# Antibody interface with a bacterial helix-turn-helix regulator

A glutamine in a loop beside an acidic helix is the landmark of this site on a bacterial helix-turn-helix transcriptional regulator. The binder is an antibody Fv, with its heavy chain (HC) and light chain (LC) each numbered sequentially. All structures and effects on binding here are model predictions, untested by any assay.

Target sequence: MKLAEYLKKHNLTHEEFAEKIQVSRPLVTRLLNKTRNPSAHLMKLIEDVTDGEVTMQDLFNPDSPSRLKSKQKKKTEKP

Starting Fv: VH: EVQLVESGGGLVQPGGSLRLSCAASGFTFSSYSMHWVRQAPGKGLEWVGAIRLSDGYINYADSVKGRFTISADTSKNTAYLQMNSLRAEDTAVYYCARFNFLGGILGLDYWGQGTLVTVSS VL: DIQMTQSPSSLSASVGDRVTITCRASQVVSILFAWYQQKPGKAPKLLIYARTKLQSGVPSRFSGSGSGTDFTLTISSLQPEDFATYYCQQSWSTPYTFGQGTKVEIK

Co-folded model of the target and the binder:
């Protein structure tokens, strides 16, 4: 299933999910907005943490302008 | 070879302070999370808190919030646990441990040998 | 907070016995579940990670199983070096709680 569907099904916030995969909350938001494809390592980690409910294929968008930024925007953490 | 060495334990009176150090070697320190786990004499393991070294995100157990502060100096490959307002129930062996979320491991894969903190009048 | 409840709290067994230890989580923790072994006077050692996977250097007589909220550590043929205390831990959400431990003693 798509990551957004998983988070809704399990009543998880972006921040709660970011903690499980050891990333920043803004990175989870970018995954959901499909503005970046995650690394293969991150896709595998998400697949494992979700017990296969969210697959690497569910996370990959071949039409995306495709990478996670090496610099995350400095926080102000935002809803 | 991965090594973690805790130091700074000792005897302290209630209300006192200690700073523990966890010196790390043999791995890229900033790529992991460092956890503090304590064990009271004859008791089980209790998670105290952690710092994610990639971005400095910190969490604490409720039992220590407001009294303990976790920090790190990546230039020295060292994590710290500042313990203030110590209580008798804080008496324990304090371990630091590396949380590995890289390479498919999801757990505390290396531990130091611990340092004893005794809080007693 | 997620409570981790181990059973039994202690057991006595002979060399060669099959030993089973259980851990129940108060909510689902997915693969963010591990088993640790601790011998007297020593630091804990990672035994099983991601519910079922053996850490490097851990003998194959150890296995982990379970899903949802119920998890099991099995030692298929107990050896003298396996007399220790065993802890489960979840890392699904902070605080990353441990079970209270299971002491395995020689009969």
């Amino acid at each position: 299933m798509k990551l957004a569907e998983y988070l809704k099904k399990h009543n998880l916030t972006h921040e709660e999910f970011a903690e499980k995969i050891q990333v920043s909350r803004p990175l989870v938001t970018r995954l959901l907005n499909k503005t970046r494809n995650p690394s293969a390592h991150l896709m595998k980690l998400i697949e494992d943490v979700t017990d296969g409910e969210v697959t690497m294929q569910d996370l990959f968008n071949p039409d995306s302008p495709s990478r996670l930024k090496s610099k995350q925007k400095k926080k102000t953490e935002k809803p | 070879e991965v090594q973690l060495v805790e130091s700074g334990g000792g005897l302290v009176q209630p209300g006192g302070s200690l700073r523990l150090s966890c010196a790390a070697s043999g791995f890229t320190f900033s790529s992991y999370s460092m956890h503090w786990v304590r064990q009271a004499p004859g008791k089980g393991l209790e998670w105290v808190g952690a710092i994610r070294l990639s971005d400095g995100y910190i969490n604490y157990a409720d039992s220590v919030k407001g009294r303990f502060t976790i920090s790190a100096d990546t230039s020295k490959n060292t994590a710290y646990l500042q313990m203030n307002s110590l209580r008798a129930e804080d008496t324990a062996v304090y371990y630091c441990a590396r949380f590995n979320f890289l390479g498919g491991i999801l757990g505390l894969d290396y531990w130091g040998q611990g340092t004893l903190v005794t809080v007693s009048s | 907070d997620i409570q981790m409840t181990q059973s039994p709290s202690s057991l006595s067994a002979s060399v060669g016995d099959r030993v089973t230890i259980t851990c129940r989580a108060s909510q689902v923790v997915s693969i963010l579940f591990a088993w640790y072994q601790q011998k007297p006077g020593k630091a804990p050692k990672l035994l099983i990670y991601a519910r079922t996977k053996l850490q490097s250097g851990v003998p194959s007589r150890f296995s982990g199983s379970g899903s949802g909220t119920d998890f099991t550590l099995t030692i298929s043929s107990l050896q003298p070096e396996d007399f220790a205390t065993y802890y489960c831990q979840q890392s699904w959400s902070t605080p990353y709680t441990f079970g209270q431990g299971t002491k395995v003693e020689i009969k």

Initially, that glutamine, target Gln22, hydrogen-bonds to HC Ser33 and lies against HC Phe101. HC Arg52 bonds to the backbone of target Val23, and HC Asn59 to target Glu19. The LC covers target Lys20 and Val49, while LC Arg51 forms a salt bridge with target Asp51. Each mutant is compared with the template, the best design up to that point.

## Polar contacts of CDR-H2

HC R52D with LC S30T is predicted to be strongly deleterious. In the template, HC Arg52 bonds to the target Val23 backbone, and LC Ser30 to target Asp51 and the Val49 backbone. The mutant has no reliable pose. A short, negative aspartate probably substitutes poorly for arginine near an acidic helix, though the threonine may also contribute.

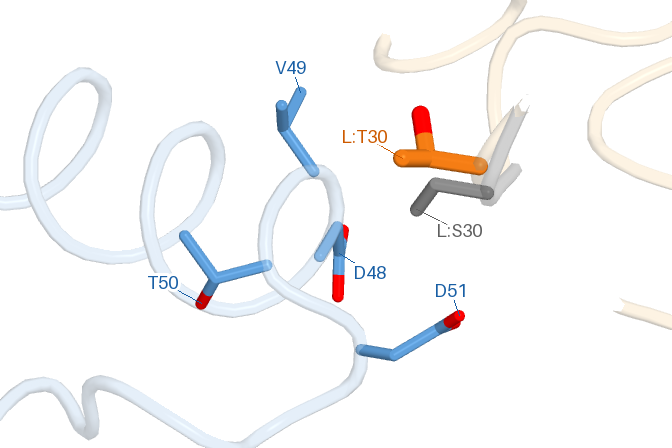
LC S30T, laid onto the template's pose near target Val49 and Asp51, with the old side chain gray, the new one orange and target residues blue. Here and below, any dashes link polar atoms that lie close in one sampled model; the text follows the consensus of the predictions, so the two can differ.

Pairing HC N59D with LC T94D is also predicted to be strongly deleterious. HC Asn59 hydrogen-bonds to target Glu19, which LC Thr94 only grazes. With aspartates at both positions, no convincing complex forms, plausibly because they repel the glutamate.

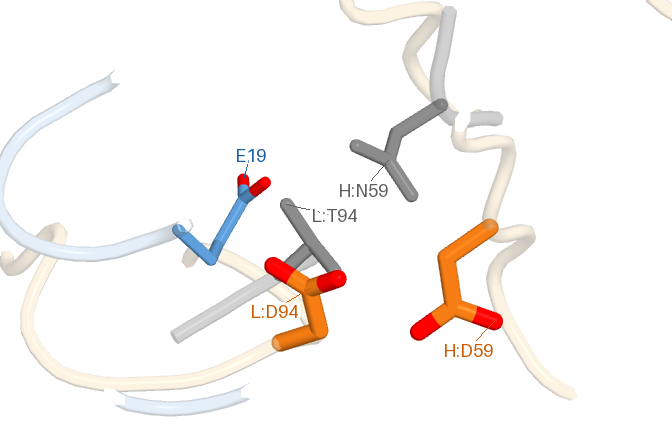
LC T94D and HC N59D beside target Glu19.

HC N59H with HC F99Y is predicted to be beneficial. The histidine keeps the hydrogen bond to target Glu19 and adds packing against it. The tyrosine rests on target Gln22, where phenylalanine had no stable contact. HC Arg52 gains salt bridges to target Glu15 and Glu19, while LC Ser30 loses its bond to target Asp51. The mutations' separate shares are unknown, and both enter the template.

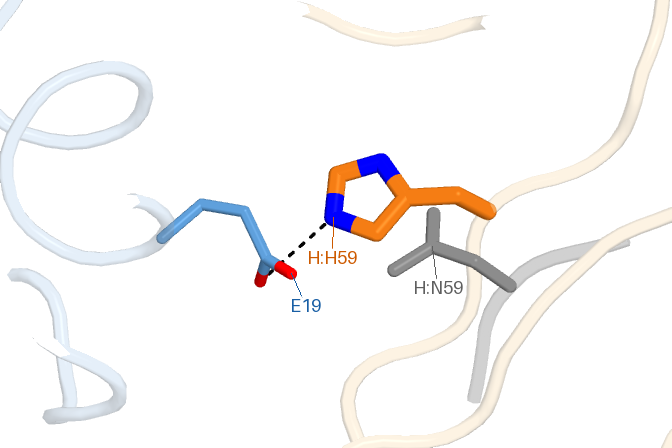
HC N59H beside target Glu19.

## Side chains facing the target helices

The combination of HC Y57G and LC W92F is predicted to be strongly deleterious. HC Tyr57 lies against target Glu15, and LC Trp92 covers target Leu12 and Lys20, bonding to the latter through its backbone. The mutant cannot be placed with confidence. Removing one ring and shrinking the other probably costs too much contact surface.

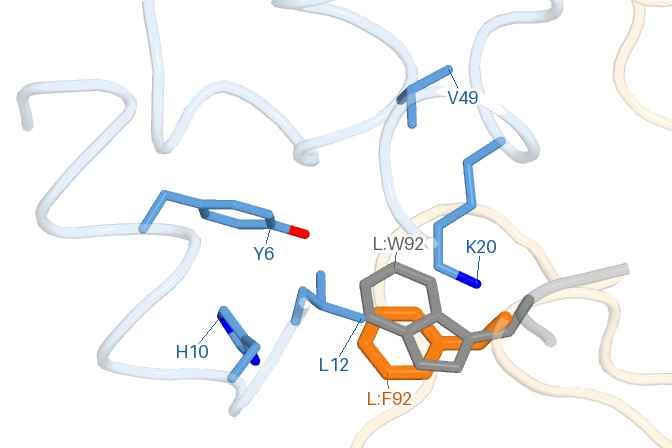
LC W92F among target Tyr6, His10, Leu12, Lys20 and Val49.

For HC R52P with LC R51E, the predicted effect is strongly deleterious. HC Arg52 pairs with target Glu15 and Glu19, and LC Arg51 with target Asp51. No dependable pose remains. Proline offers neither charge nor a hydrogen-bond donor, and glutamate would face a like charge, so either could be responsible.

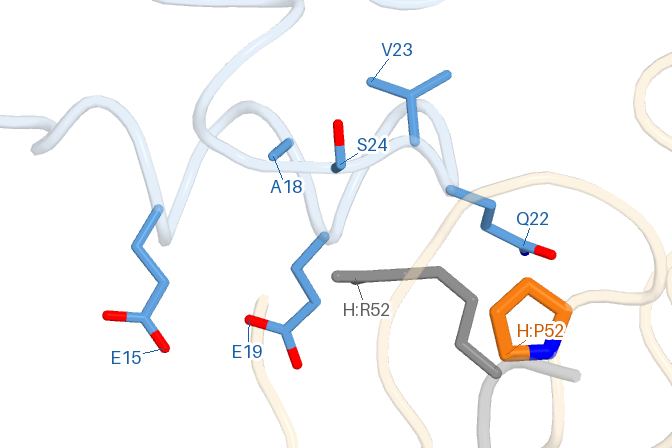
HC R52P near target Glu15, Glu19, Gln22 and Val23.

HC L106G together with LC S30R is predicted to be strongly deleterious. The leucine's packing on target Val49 disappears, as does that of LC Leu32. Arginine replaces a serine that only brushed the target and reaches target Glu53, but HC Asp55 ends up close to the like-charged target Glu15. The new salt bridge apparently cannot offset these costs.

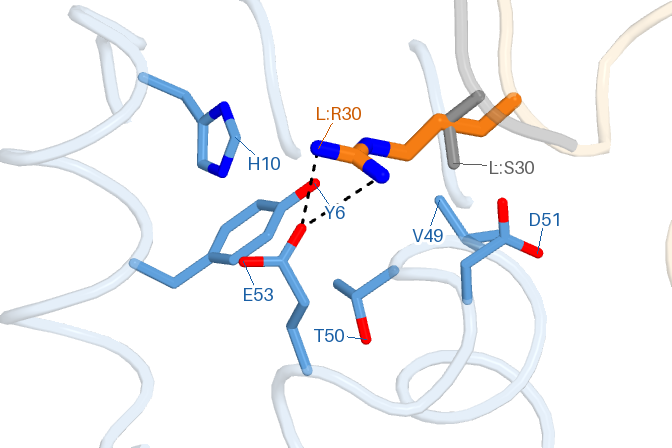
LC S30R near target Val49, Asp51 and Glu53.

## Edges of the site and the Gln22 loop

Introducing HC S54A and LC I31V is predicted to be beneficial. Alanine, like serine, barely reaches target Gln22, and it also grazes target Gln72. Valine keeps the isoleucine's contact with target Val49 and adds target Asp51, while LC Trp92 gains target His10. Slightly smaller side chains may allow a closer fit, although neither is tested alone. Both are carried forward.

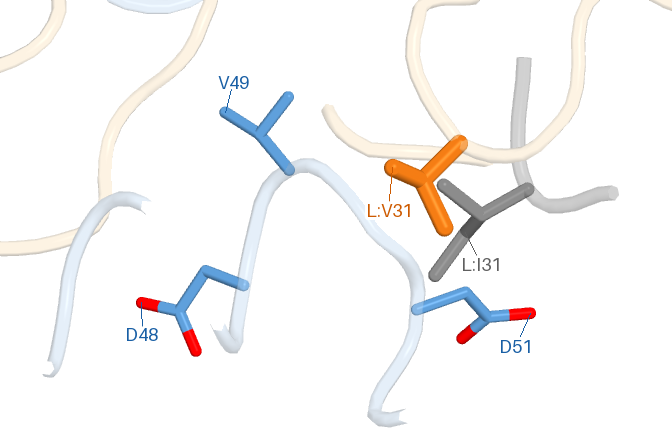
LC I31V beside target Asp48, Val49 and Asp51.

The HC A54Y and HC Y99E mutant is predicted to be strongly deleterious. Tyrosine at 54 turns a glancing contact into a hydrogen bond with the target Gln22 backbone, but glutamate at 99 scarcely touches that residue, where the old ring packed. The binder shifts, HC Ser33 loses its bond to target Gln22, and HC Arg52 loses its salt bridges. New contacts from HC Phe101 and LC Tyr96 do not appear to compensate.

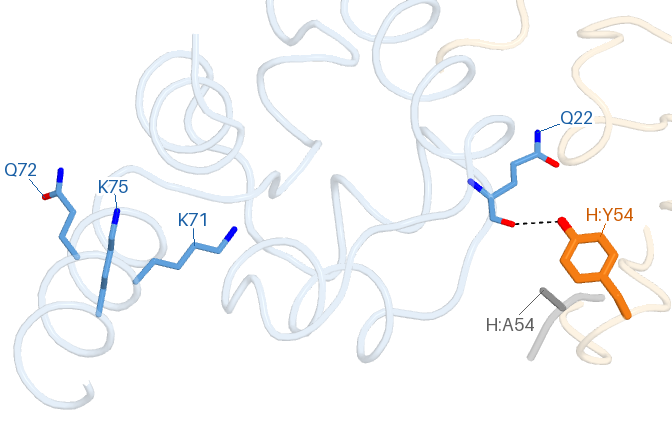
HC A54Y near target Gln22, Lys71, Gln72 and Lys75.

HC A54D with LC S30N is likewise predicted to be strongly deleterious. The aspartate loses the alanine's faint contacts, and the asparagine brushes target Tyr6 instead of Asp51. The pose moves, separating HC Arg52 from target Glu15, Glu19 and its packing on Val23. Extra negative charge in CDR-H2 may be the cause, but the local contacts explain little.

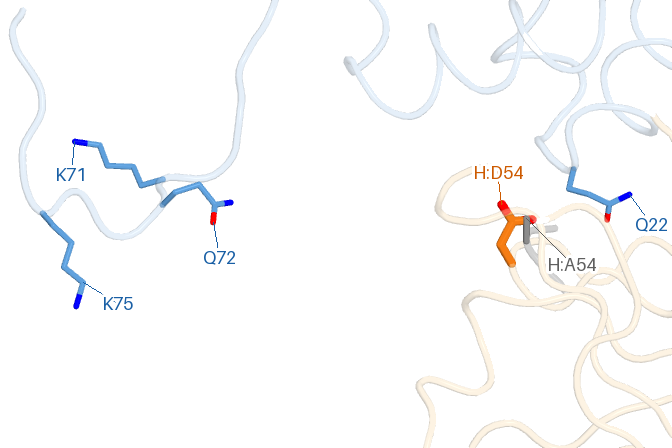
HC A54D near target Gln22, Lys71, Gln72 and Lys75.

On its own, HC Y99T is predicted to be strongly deleterious. The tyrosine packs against target Gln22, and with threonine there is no credible pose. Since phenylalanine supported a complex without steady target contact, an aromatic ring here may also help shape CDR-H3.

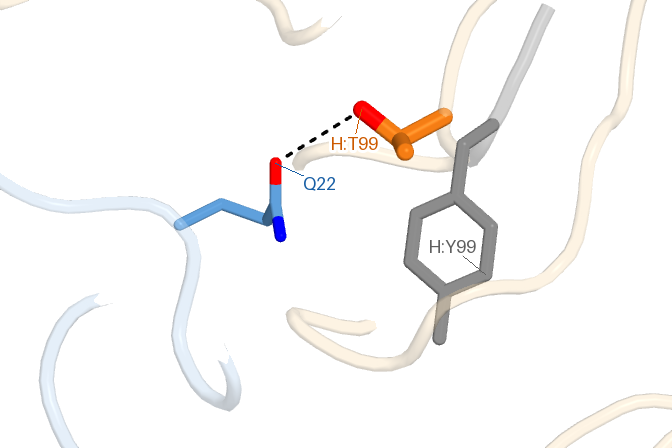
HC Y99T beside target Gln22.

HC S31D is predicted to be neutral, and the template stays unchanged. Neither serine nor aspartate makes lasting contact with the target, which probably explains why the added charge is tolerated.

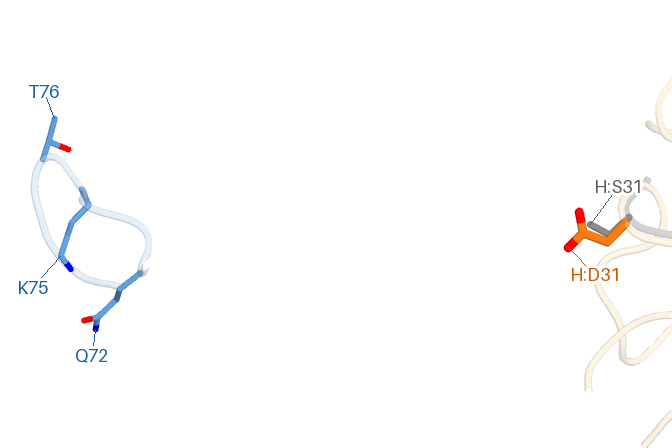
HC S31D with target Gln72, Lys75 and Thr76.

The single mutation HC D55H is predicted to be strongly deleterious. The aspartate rests on target Ser24, whereas histidine packs on target Val23 and makes a backbone-to-backbone bond with Ser24. The binder settles differently and gains other contacts, including a bond from HC His35 to target Gln22. However, HC Arg52 loses its salt bridges and its bond to the target Val23 backbone, which seem to be worth more.

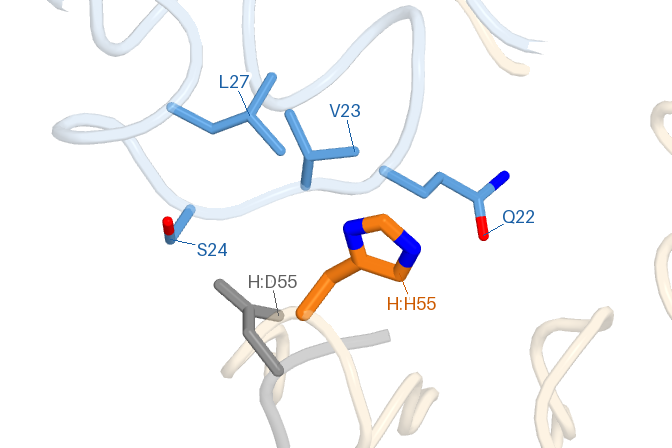
HC D55H near target Gln22, Val23 and Ser24, with the old binder laid onto the new pose.

## Packing along the site, from Leu12 to Val49

Combining HC R52F with LC L32W is predicted to be deleterious. Phenylalanine packs on target Glu19 but cannot reproduce the arginine's salt bridges or hydrogen bond. Tryptophan keeps the leucine's contact with target Lys20 and adds packing and a hydrogen bond to the backbone at target Val49. The pose shifts, breaking the bonds from HC Ser33 to target Gln22 and LC Tyr96 to target Glu19. The polar losses appear to outweigh the added packing.

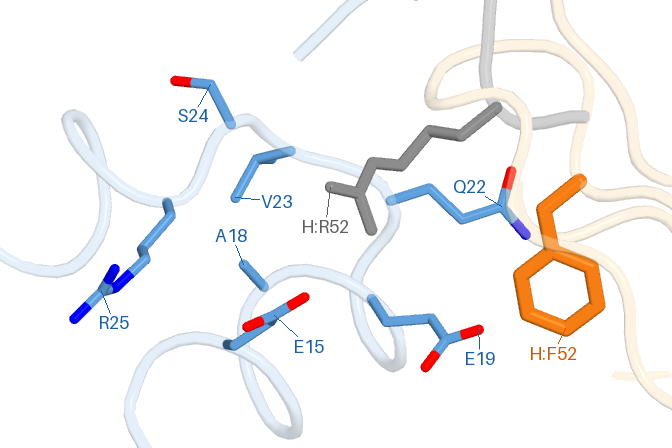
HC R52F near target Glu15, Glu19, Gln22 and Val23.

The predicted effect of HC F101V is neutral. Valine retains the phenylalanine's packing on target Gln22 and also meets target Leu45, while HC Arg52 and HC Ala54 pick up target Ala18 and Val23, respectively. A ring seems unnecessary here, but the template keeps it.

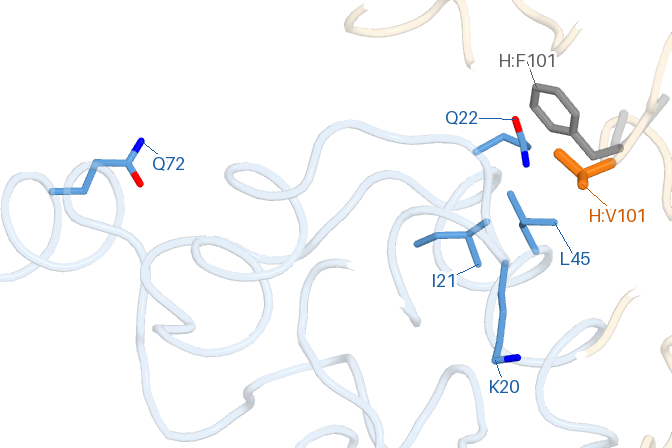
HC F101V near target Ile21, Gln22 and Leu45.

LC S93W is predicted to be beneficial. Serine hardly touches target Lys20, whereas the large indole packs against target Leu12. Neighbouring LC Trp92 gives up target His10 and Leu12 and gains Val49, and LC Val31 loses target Asp51. The tryptophans appear to divide the hydrophobic surface between them, covering it more fully. This mutant becomes the template.

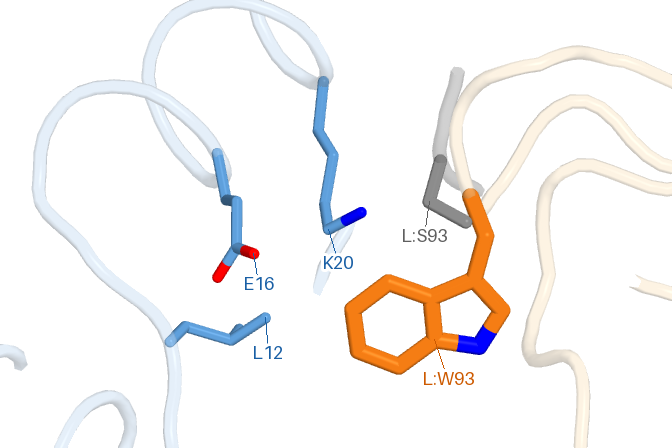
LC S93W near target Leu12, Glu16 and Lys20.

## Around Glu19 and Lys20

HC R52Y with HC G56T is predicted to be strongly deleterious. Of the arginine's contacts, tyrosine keeps only the packing on target Gln22, and position 56 has no steady contact before or after. In the altered pose, HC Tyr57 moves from target Glu15 to Glu19, HC Tyr99 leaves target Gln22, and LC Thr94 replaces LC Tyr96 in bonding to target Glu19. Losing the positive charge is a likely cause, though replacing glycine could also strain the loop.

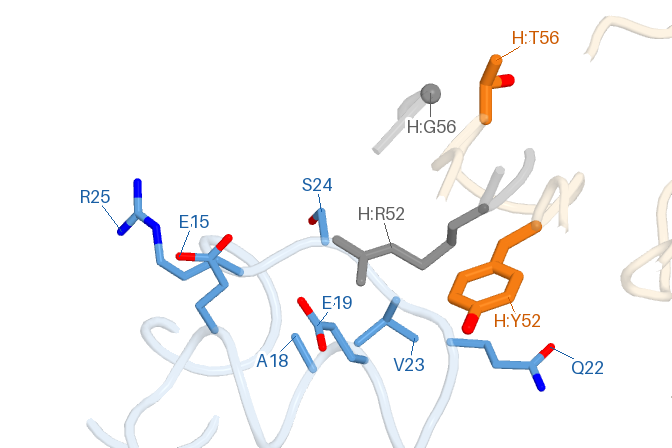
HC R52Y and HC G56T with target Glu15, Glu19, Gln22 and Val23.

Mutating HC I58W and LC L32N together is predicted to be strongly deleterious. HC Ile58 has no stable target contact, while LC Leu32 lies against target Lys20. The mutant's placement is too uncertain to read. Asparagine may suit the lysine's hydrocarbon stem poorly, or the bulky tryptophan may disturb CDR-H2.

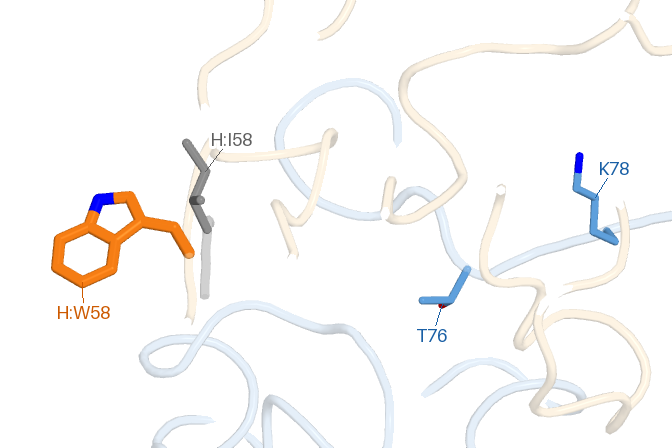
HC I58W with target Thr76 and Lys78.

HC S33G with LC Y96F is predicted to be neutral and is not carried forward. The serine's hydrogen bond to target Gln22 and the tyrosine's to target Glu19 both disappear, leaving only light contact. These bonds may do little more than replace bonds to water.

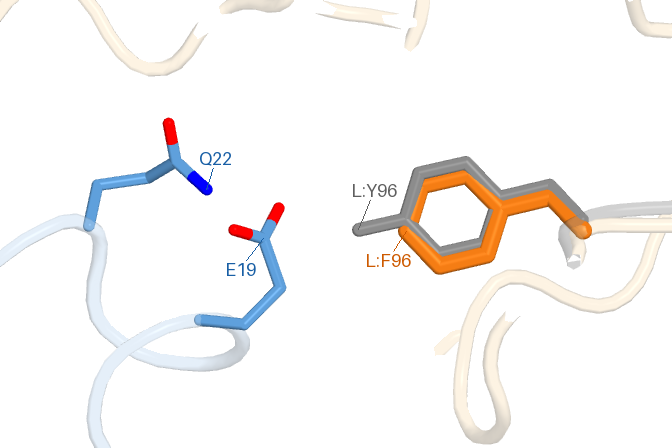
LC Y96F near target Glu19 and Gln22.

## The resulting interface

The best design carries HC S54A, N59H and F99Y, with LC I31V and S93W. It has a confidently modelled interface and is predicted to be a large improvement on the starting Fv.

Final Fv: VH: EVQLVESGGGLVQPGGSLRLSCAASGFTFSSYSMHWVRQAPGKGLEWVGAIRLADGYIHYADSVKGRFTISADTSKNTAYLQMNSLRAEDTAVYYCARYNFLGGILGLDYWGQGTLVTVSS VL: DIQMTQSPSSLSASVGDRVTITCRASQVVSVLFAWYQQKPGKAPKLLIYARTKLQSGVPSRFSGSGSGTDFTLTISSLQPEDFATYYCQQSWWTPYTFGQGTKVEIK

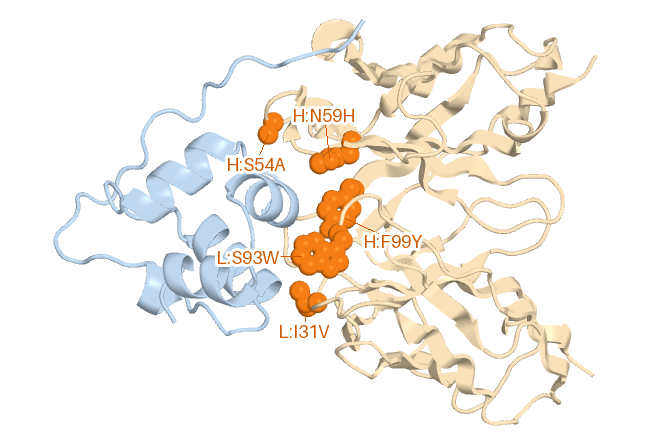
The whole final complex, with the target pale blue, the binder pale orange and side chains that differ from the start as orange spheres.

On the HC, the predictions favor Arg52 bridging target Glu15 and Glu19 while bonding to the Val23 backbone. Every mutant replacing it fares worse, though each carries a second mutation. Around it, they favor histidine at 59 against target Glu19, Tyr57 over target Glu15, Asp55 by target Ser24 and a small residue at 54. Target Gln22 is best served by an aromatic ring at HC 99, while HC 101 accepts valine or phenylalanine.

On the LC, the predictions favor tryptophans at 92 and 93 and hydrophobic residues at 31 and 32, covering target Leu12, Lys20 and Val49, with Arg51 facing target Asp51. The hydrogen bonds from HC Ser33 and LC Tyr96 appear dispensable.

The predictions disfavor new acidic residues facing the target's carboxylates, glycine in place of large packing residues, and added contacts that come at the expense of the HC Arg52 salt bridges.